Editing a nanobody against plasmid stabilization system protein ParE

Target, ParE from Rhodobacterales: MAAYHLTVSAEADVVGIWQYTAGTWSEAQAQIYHAELQTCFSRLAAGPFRSFEDVAPGLRSCRVGRHVVFWLAAAGEVPQVIAVLHERMDIFSRLADRLKATK

Starting binder, a 118-residue nanobody: QVQLVESGGGLVQAGGSLRLSCAASGSAISDYLVGWYRQAPGKQRDFLAVIDFDGRTNYADSVKGRFTISRDNAKNTAYLQMNSLKVEDTAVYYCAADDLDTEGSPYWGQGTQVTVSS

The site on ParE combined a helical surface, including Y20, W25, Q29, Y33 and E36, with strand and loop residues such as R66, H86 and R88 and the helical R94. All three complementarity-determining regions (CDRs) of the binder touched it, as did framework residues Y37 and F47. Numbering is sequential along each chain and follows no antibody scheme.

Every structure and binding effect described here was computed, not measured. Each mutant was made from, and compared with, the best design so far, called the template.

1. The predicted effect of D54->N on affinity was beneficial. In CDR2, the aspartate had placed a negative charge near target E36. The similarly sized, neutral asparagine hydrogen-bonded to that glutamate, probably turning a repulsion into an attraction. Binder N58 also gained contacts with target A28 and Q29. This mutant became the template.

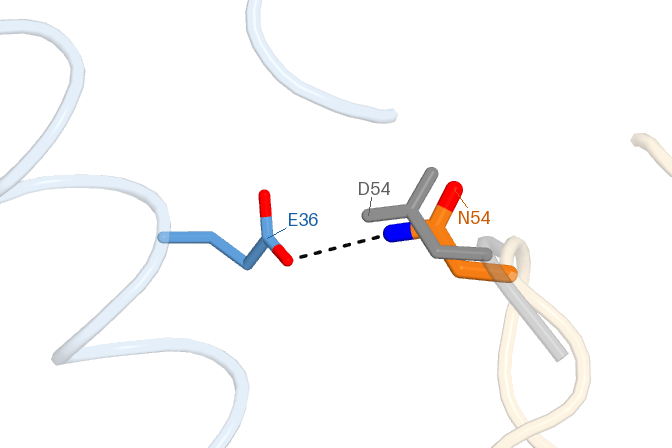
D54->N beside target E36, with the old side chain gray, the new one orange and the target blue. Here and below, any dashes link polar atoms that lie close in one sampled model; the text follows the consensus of the predictions, so the two can differ.

2. When G35->Y was made, predicted binding went down sharply. This CDR1 glycine had only grazed target W25, and the mutant could not be placed reliably on the target. A tyrosine ring may have needed room that was not there.

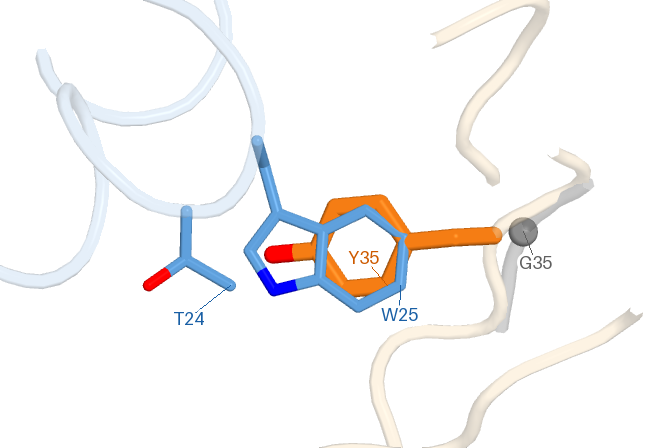
G35->Y laid onto the template's pose, with target T24 and W25.

3. The binder bearing D99->L was predicted to engage the target far less tightly than the template. In CDR3, D99 had formed a salt bridge with target R88 and met target H86 through packing and a backbone hydrogen bond. No dependable complex emerged for the mutant, but leucine cannot pair with arginine's charge, a plausible cost.

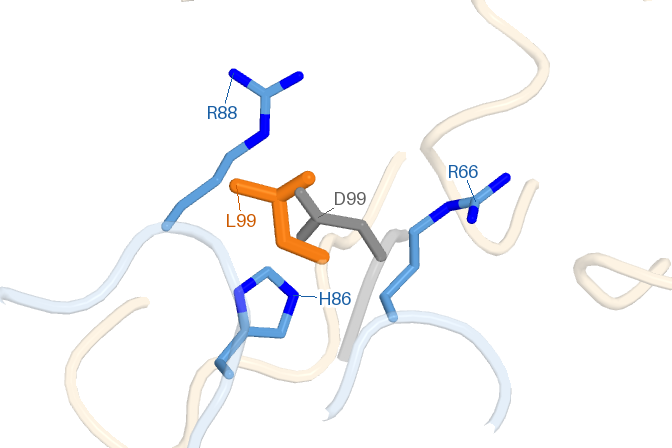
D99->L with target R66, H86 and R88.

4. Introduced together, L33->Y/D101->N improved predicted binding. In CDR1, the leucine had lain against target W25 and Q29, and the tyrosine kept the W25 contact. In CDR3, N101 stayed against target H86 but gave up the aspartate's packing and salt bridge with target R88. Binder D31 gained a backbone hydrogen bond to target R66, while binder N58 and A96 lost contacts. These changes did not readily explain the gain, and neither edit could be credited alone. Both entered the template.

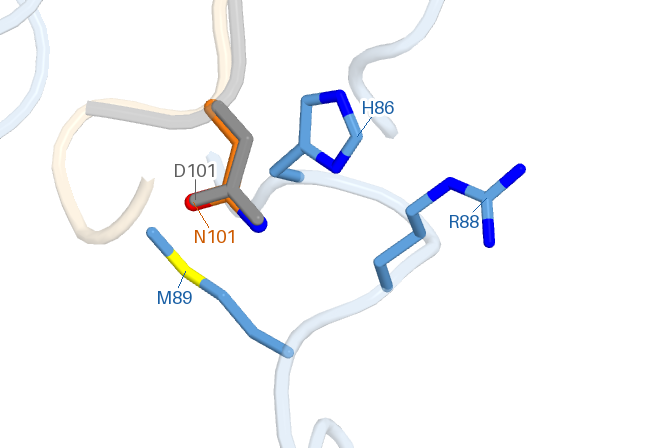
D101->N with target H86, R88 and M89.

5. For binder A28->S, essentially no effect on affinity was expected. Neither side chain at this CDR1 position made lasting contact with the target, so the added hydroxyl had no evident partner there. The edit was not kept.

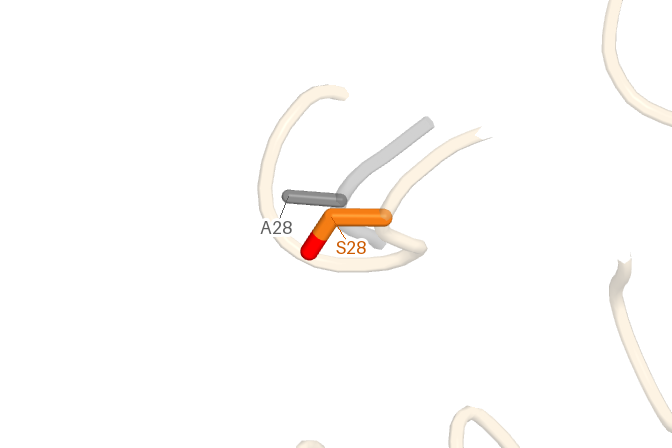
Binder A28->S, with no target residue near enough to draw.

6. With F53->Y/S105->T in place, modelled binding fell steeply. In CDR2, F53 had rested against target Y33, G65 and R66. Tyrosine gained a hydrogen bond to target E36 but lost R66, suggesting that its hydroxyl shifted the ring. At binder position 105 in CDR3, serine and threonine both merely brushed target Y20. The tyrosine was thus the likelier cause, although it was not tested alone.

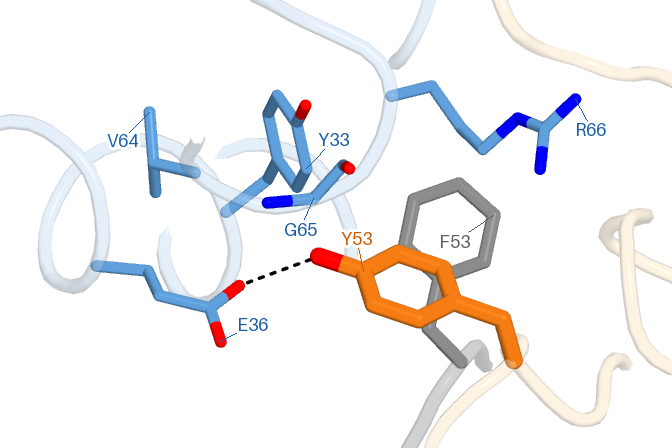
F53->Y with target Y33, E36, G65 and R66.

7. The mutant carrying F53->S/E103->L was computed to hold the target much less tightly than the template. The small serine kept none of the ring's packing. In CDR3, leucine still touched target M89 but could not reproduce the glutamate's salt bridge with target R94. Either loss, or both, could have been responsible.

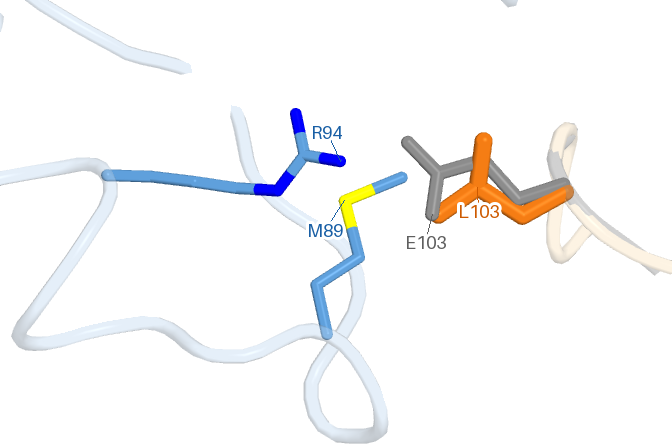
E103->L with target M89 and R94.

8. Introduced into the binder, Y33->K/L100->H was a large setback for predicted binding. Binder Y33 had lain against target W25, and L100 in CDR3 against target Y20 and Y33. Both edits brought more polar groups toward aromatic surfaces, but without a trustworthy model of the complex this explanation remained tentative.

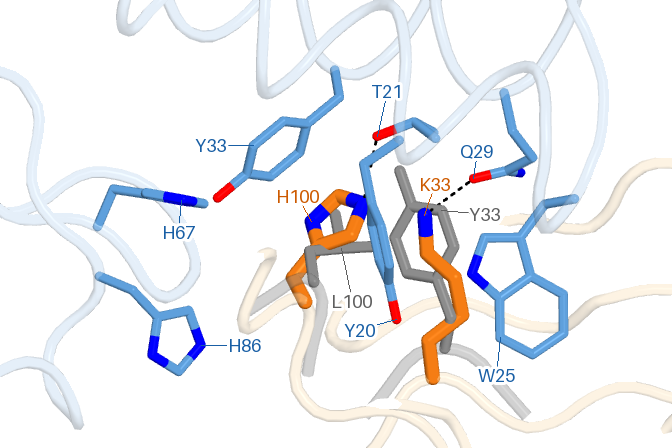
Binder Y33->K/L100->H with target Y20, T21, W25, Q29 and Y33.

9. The computed effect of N58->F on affinity was about neutral. In CDR2, asparagine had touched target Q29, and the ring reached target S26 and A28 as well. Binder D31 meanwhile lost its backbone hydrogen bond to target R66. Broader contact brought no clear advantage, and the template kept N58.

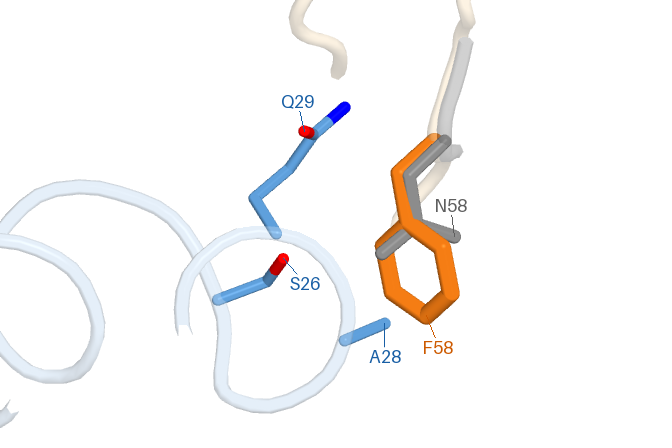
N58->F with target S26, A28 and Q29.

10. When Y33->H/N101->F was made in the binder, expected binding went down. Histidine still met target W25, and phenylalanine extended position 101 from target H86 to R88 and M89, while binder E103 lost its contact with M89. The new ring may have crowded E103, or histidine may have covered W25 less well than tyrosine. The two effects could not be separated.

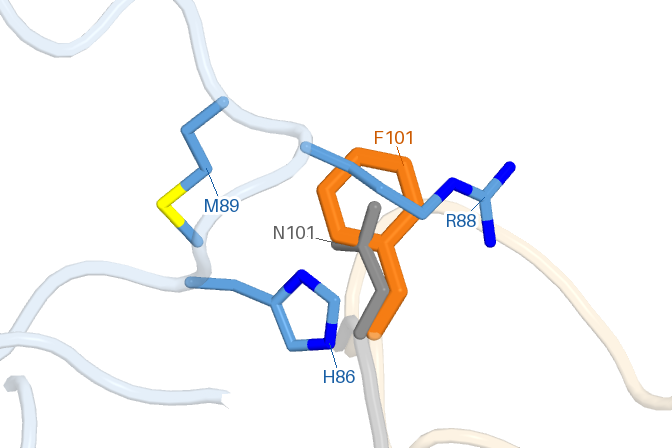
N101->F with target H86, R88 and M89.

11. The binder bearing L100->H alone was predicted to engage the target far less tightly than the template. Histidine retained leucine's contacts with target Y20 and Y33 and added packing and a hydrogen bond with target T21. The contacts alone therefore did not explain the loss. Burying a polar ring beside two tyrosines may have cost more in lost hydration than the new bond repaid.

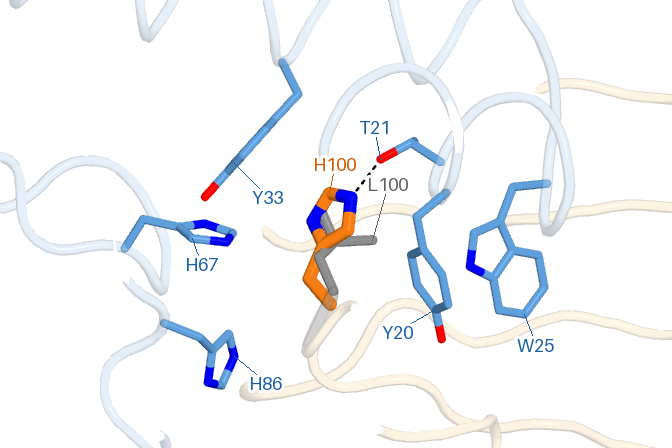
L100->H with target Y20, T21, Y33 and H67.

12. Introduced singly, F53->L was a setback for modelled binding. Where phenylalanine had pressed against target Y33, G65 and R66, leucine only skimmed Y33 and R66, and binder D31 also lost its packing against R66. Hydrophobic character was apparently not enough without the reach and flat face of a ring.

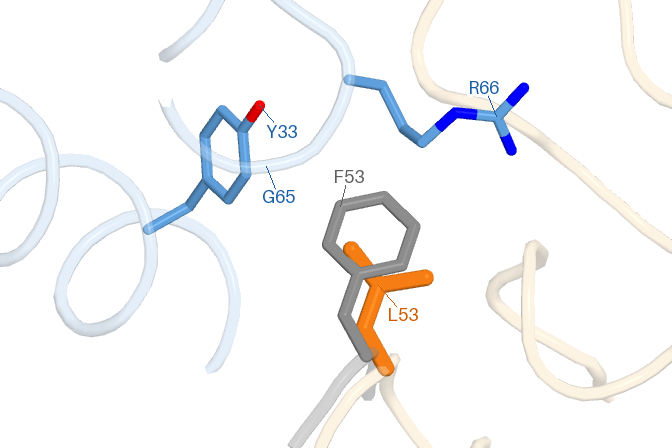
F53->L with target Y33, G65 and R66.

13. The predicted effect of G35->D on affinity was strongly detrimental. As with tyrosine at this position, no reliable bound arrangement was found. Two such different replacements faring alike suggested that the space beside target W25 had little room for a side chain.

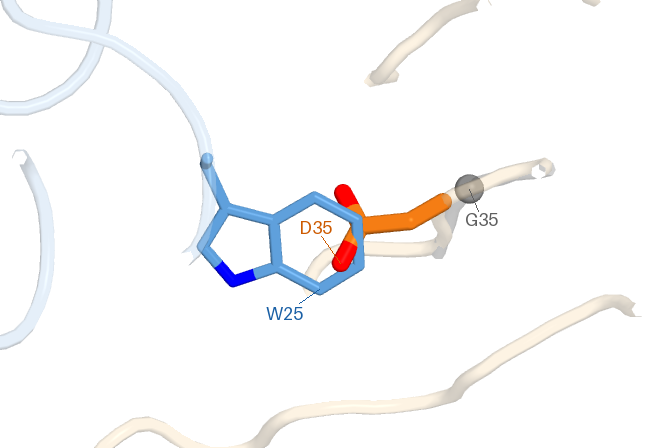
G35->D laid onto the template's pose, with target W25.

14. When F53->W was made, predicted binding went up. Tryptophan preserved the contacts with target Y33, G65 and R66, and its larger ring system probably covered them more fully. Backbone hydrogen bonds appeared between binder R56 and target Q29 and between binder L100 and target H67, while the one between binder D31 and target R66 disappeared. This mutant became the template.

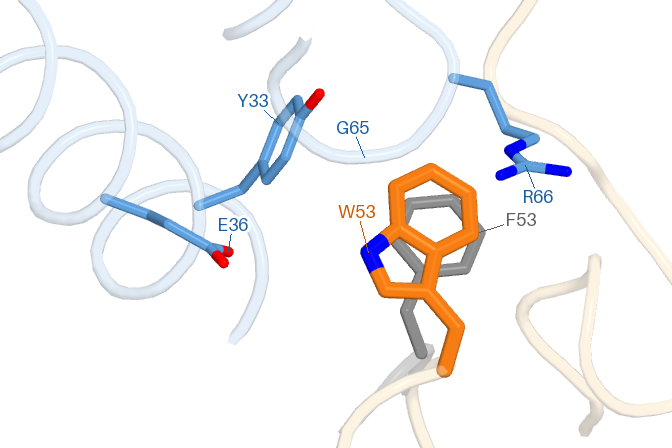
F53->W with target Y33, E36, G65 and R66.

15. The binder bearing N58->A was expected to engage the target about as tightly as the template. In this background, asparagine and alanine both made only glancing contact with target S26, A28 and Q29. Together with the phenylalanine result, this suggested a tolerant position. The template was unchanged.

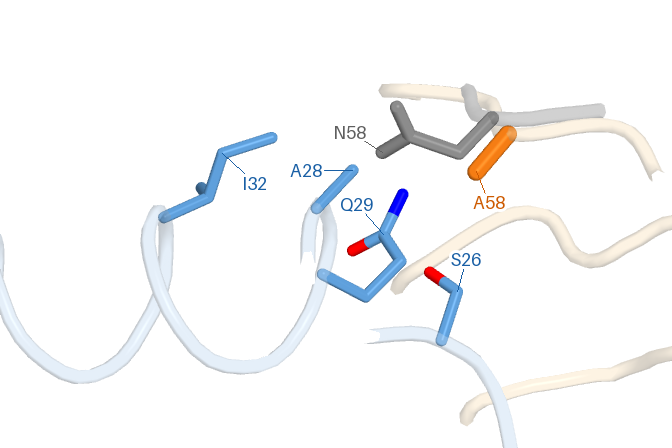
N58->A with target S26, A28, Q29 and I32.

16. Introduced into the template, N101->S set predicted binding back. Serine touched target H86 as asparagine had, but binder L100 lost its backbone hydrogen bond to target H67, and binder T102 and E103 lost their packing on target I17 and M89, respectively. Asparagine may have helped to position the surrounding stretch of CDR3.

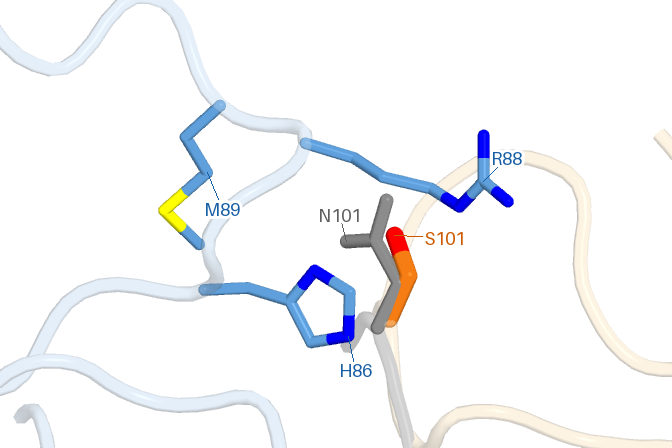
N101->S with target H86, R88 and M89.

17. The modelled effect of D99->K/E103->L on affinity was severely detrimental. Lysine kept the backbone hydrogen bond to target H86, touched target R66 and paired with target E87, but it placed a positive charge near target R88, the aspartate's former partner. Leucine again gave up the salt bridge to target R94. The new ion pair apparently could not offset these losses, although each edit's share was unknown.

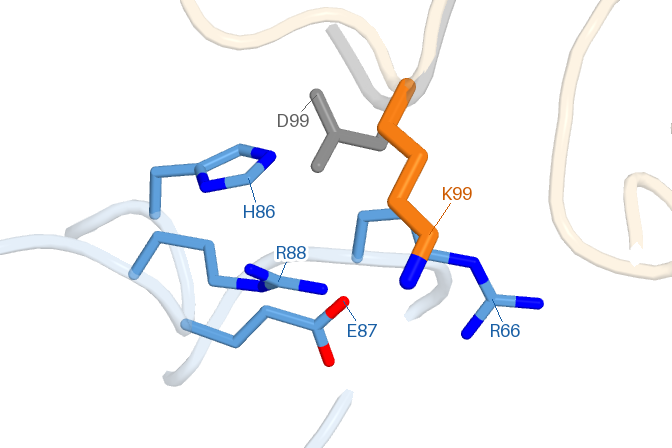
D99->K with target R66, H86, E87 and R88.

18. With E103->Y in place, computed binding dropped markedly. Tyrosine lay against target M89 and R94 and hydrogen-bonded to R94, but the salt bridge was gone, as was the backbone bond between binder L100 and target H67. A neutral hydrogen bond seemed a poor substitute for a carboxylate facing this arginine.

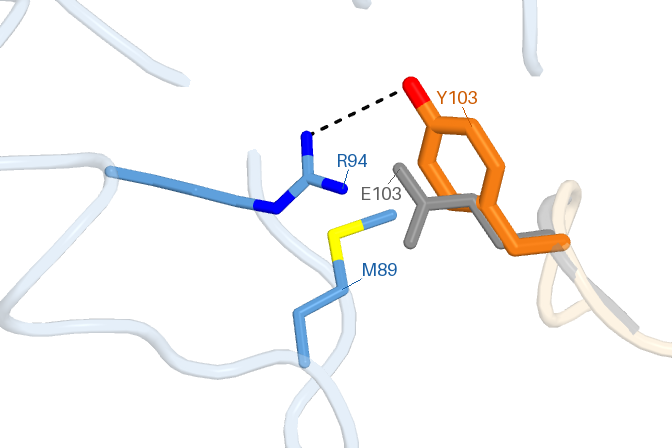
E103->Y with target M89 and R94.

The best design was mutant 14, which carried L33->Y/F53->W/D54->N/D101->N. It was predicted to bind far better than the starting nanobody, and its interface was modelled with confidence.

Final sequence: QVQLVESGGGLVQAGGSLRLSCAASGSAISDYYVGWYRQAPGKQRDFLAVIDWNGRTNYADSVKGRFTISRDNAKNTAYLQMNSLKVEDTAVYYCAADDLNTEGSPYWGQGTQVTVSS

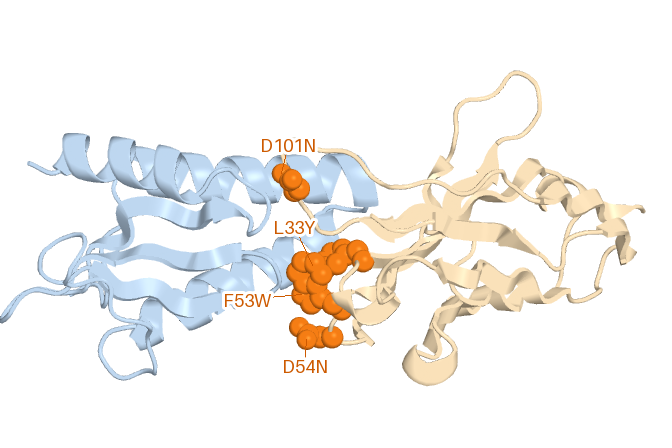
The whole final complex, with the target pale blue, the binder pale orange and the side chains that differ from the start as orange spheres.

Against ParE, the predictions favored nonpolar packing on the aromatic surfaces and matched charges around them. Binder position 53 did best with tryptophan across target Y33, G65 and R66, followed by phenylalanine. Position 100 preferred leucine to histidine against target Y20 and Y33. Target W25 was surrounded by binder Y33, Y37, F47, V50 and D98, of which the last four were never varied. The acidic binder residues D99 and E103 suited target R88 and R94, while target E36 was best met by the binder's neutral N54 alongside its basic R56. Asparagine was favored at binder position 101, although it arrived together with tyrosine at 33, and binder positions 28 and 58 were indifferent to the edits tried.

The predictions argued against enlarging binder G35, shrinking the ring at 53, putting a polar ring at 100, shortening N101, leaving an acid at 54, or removing the acids at 99 and 103, even when the replacement offered a new hydrogen bond or salt bridge.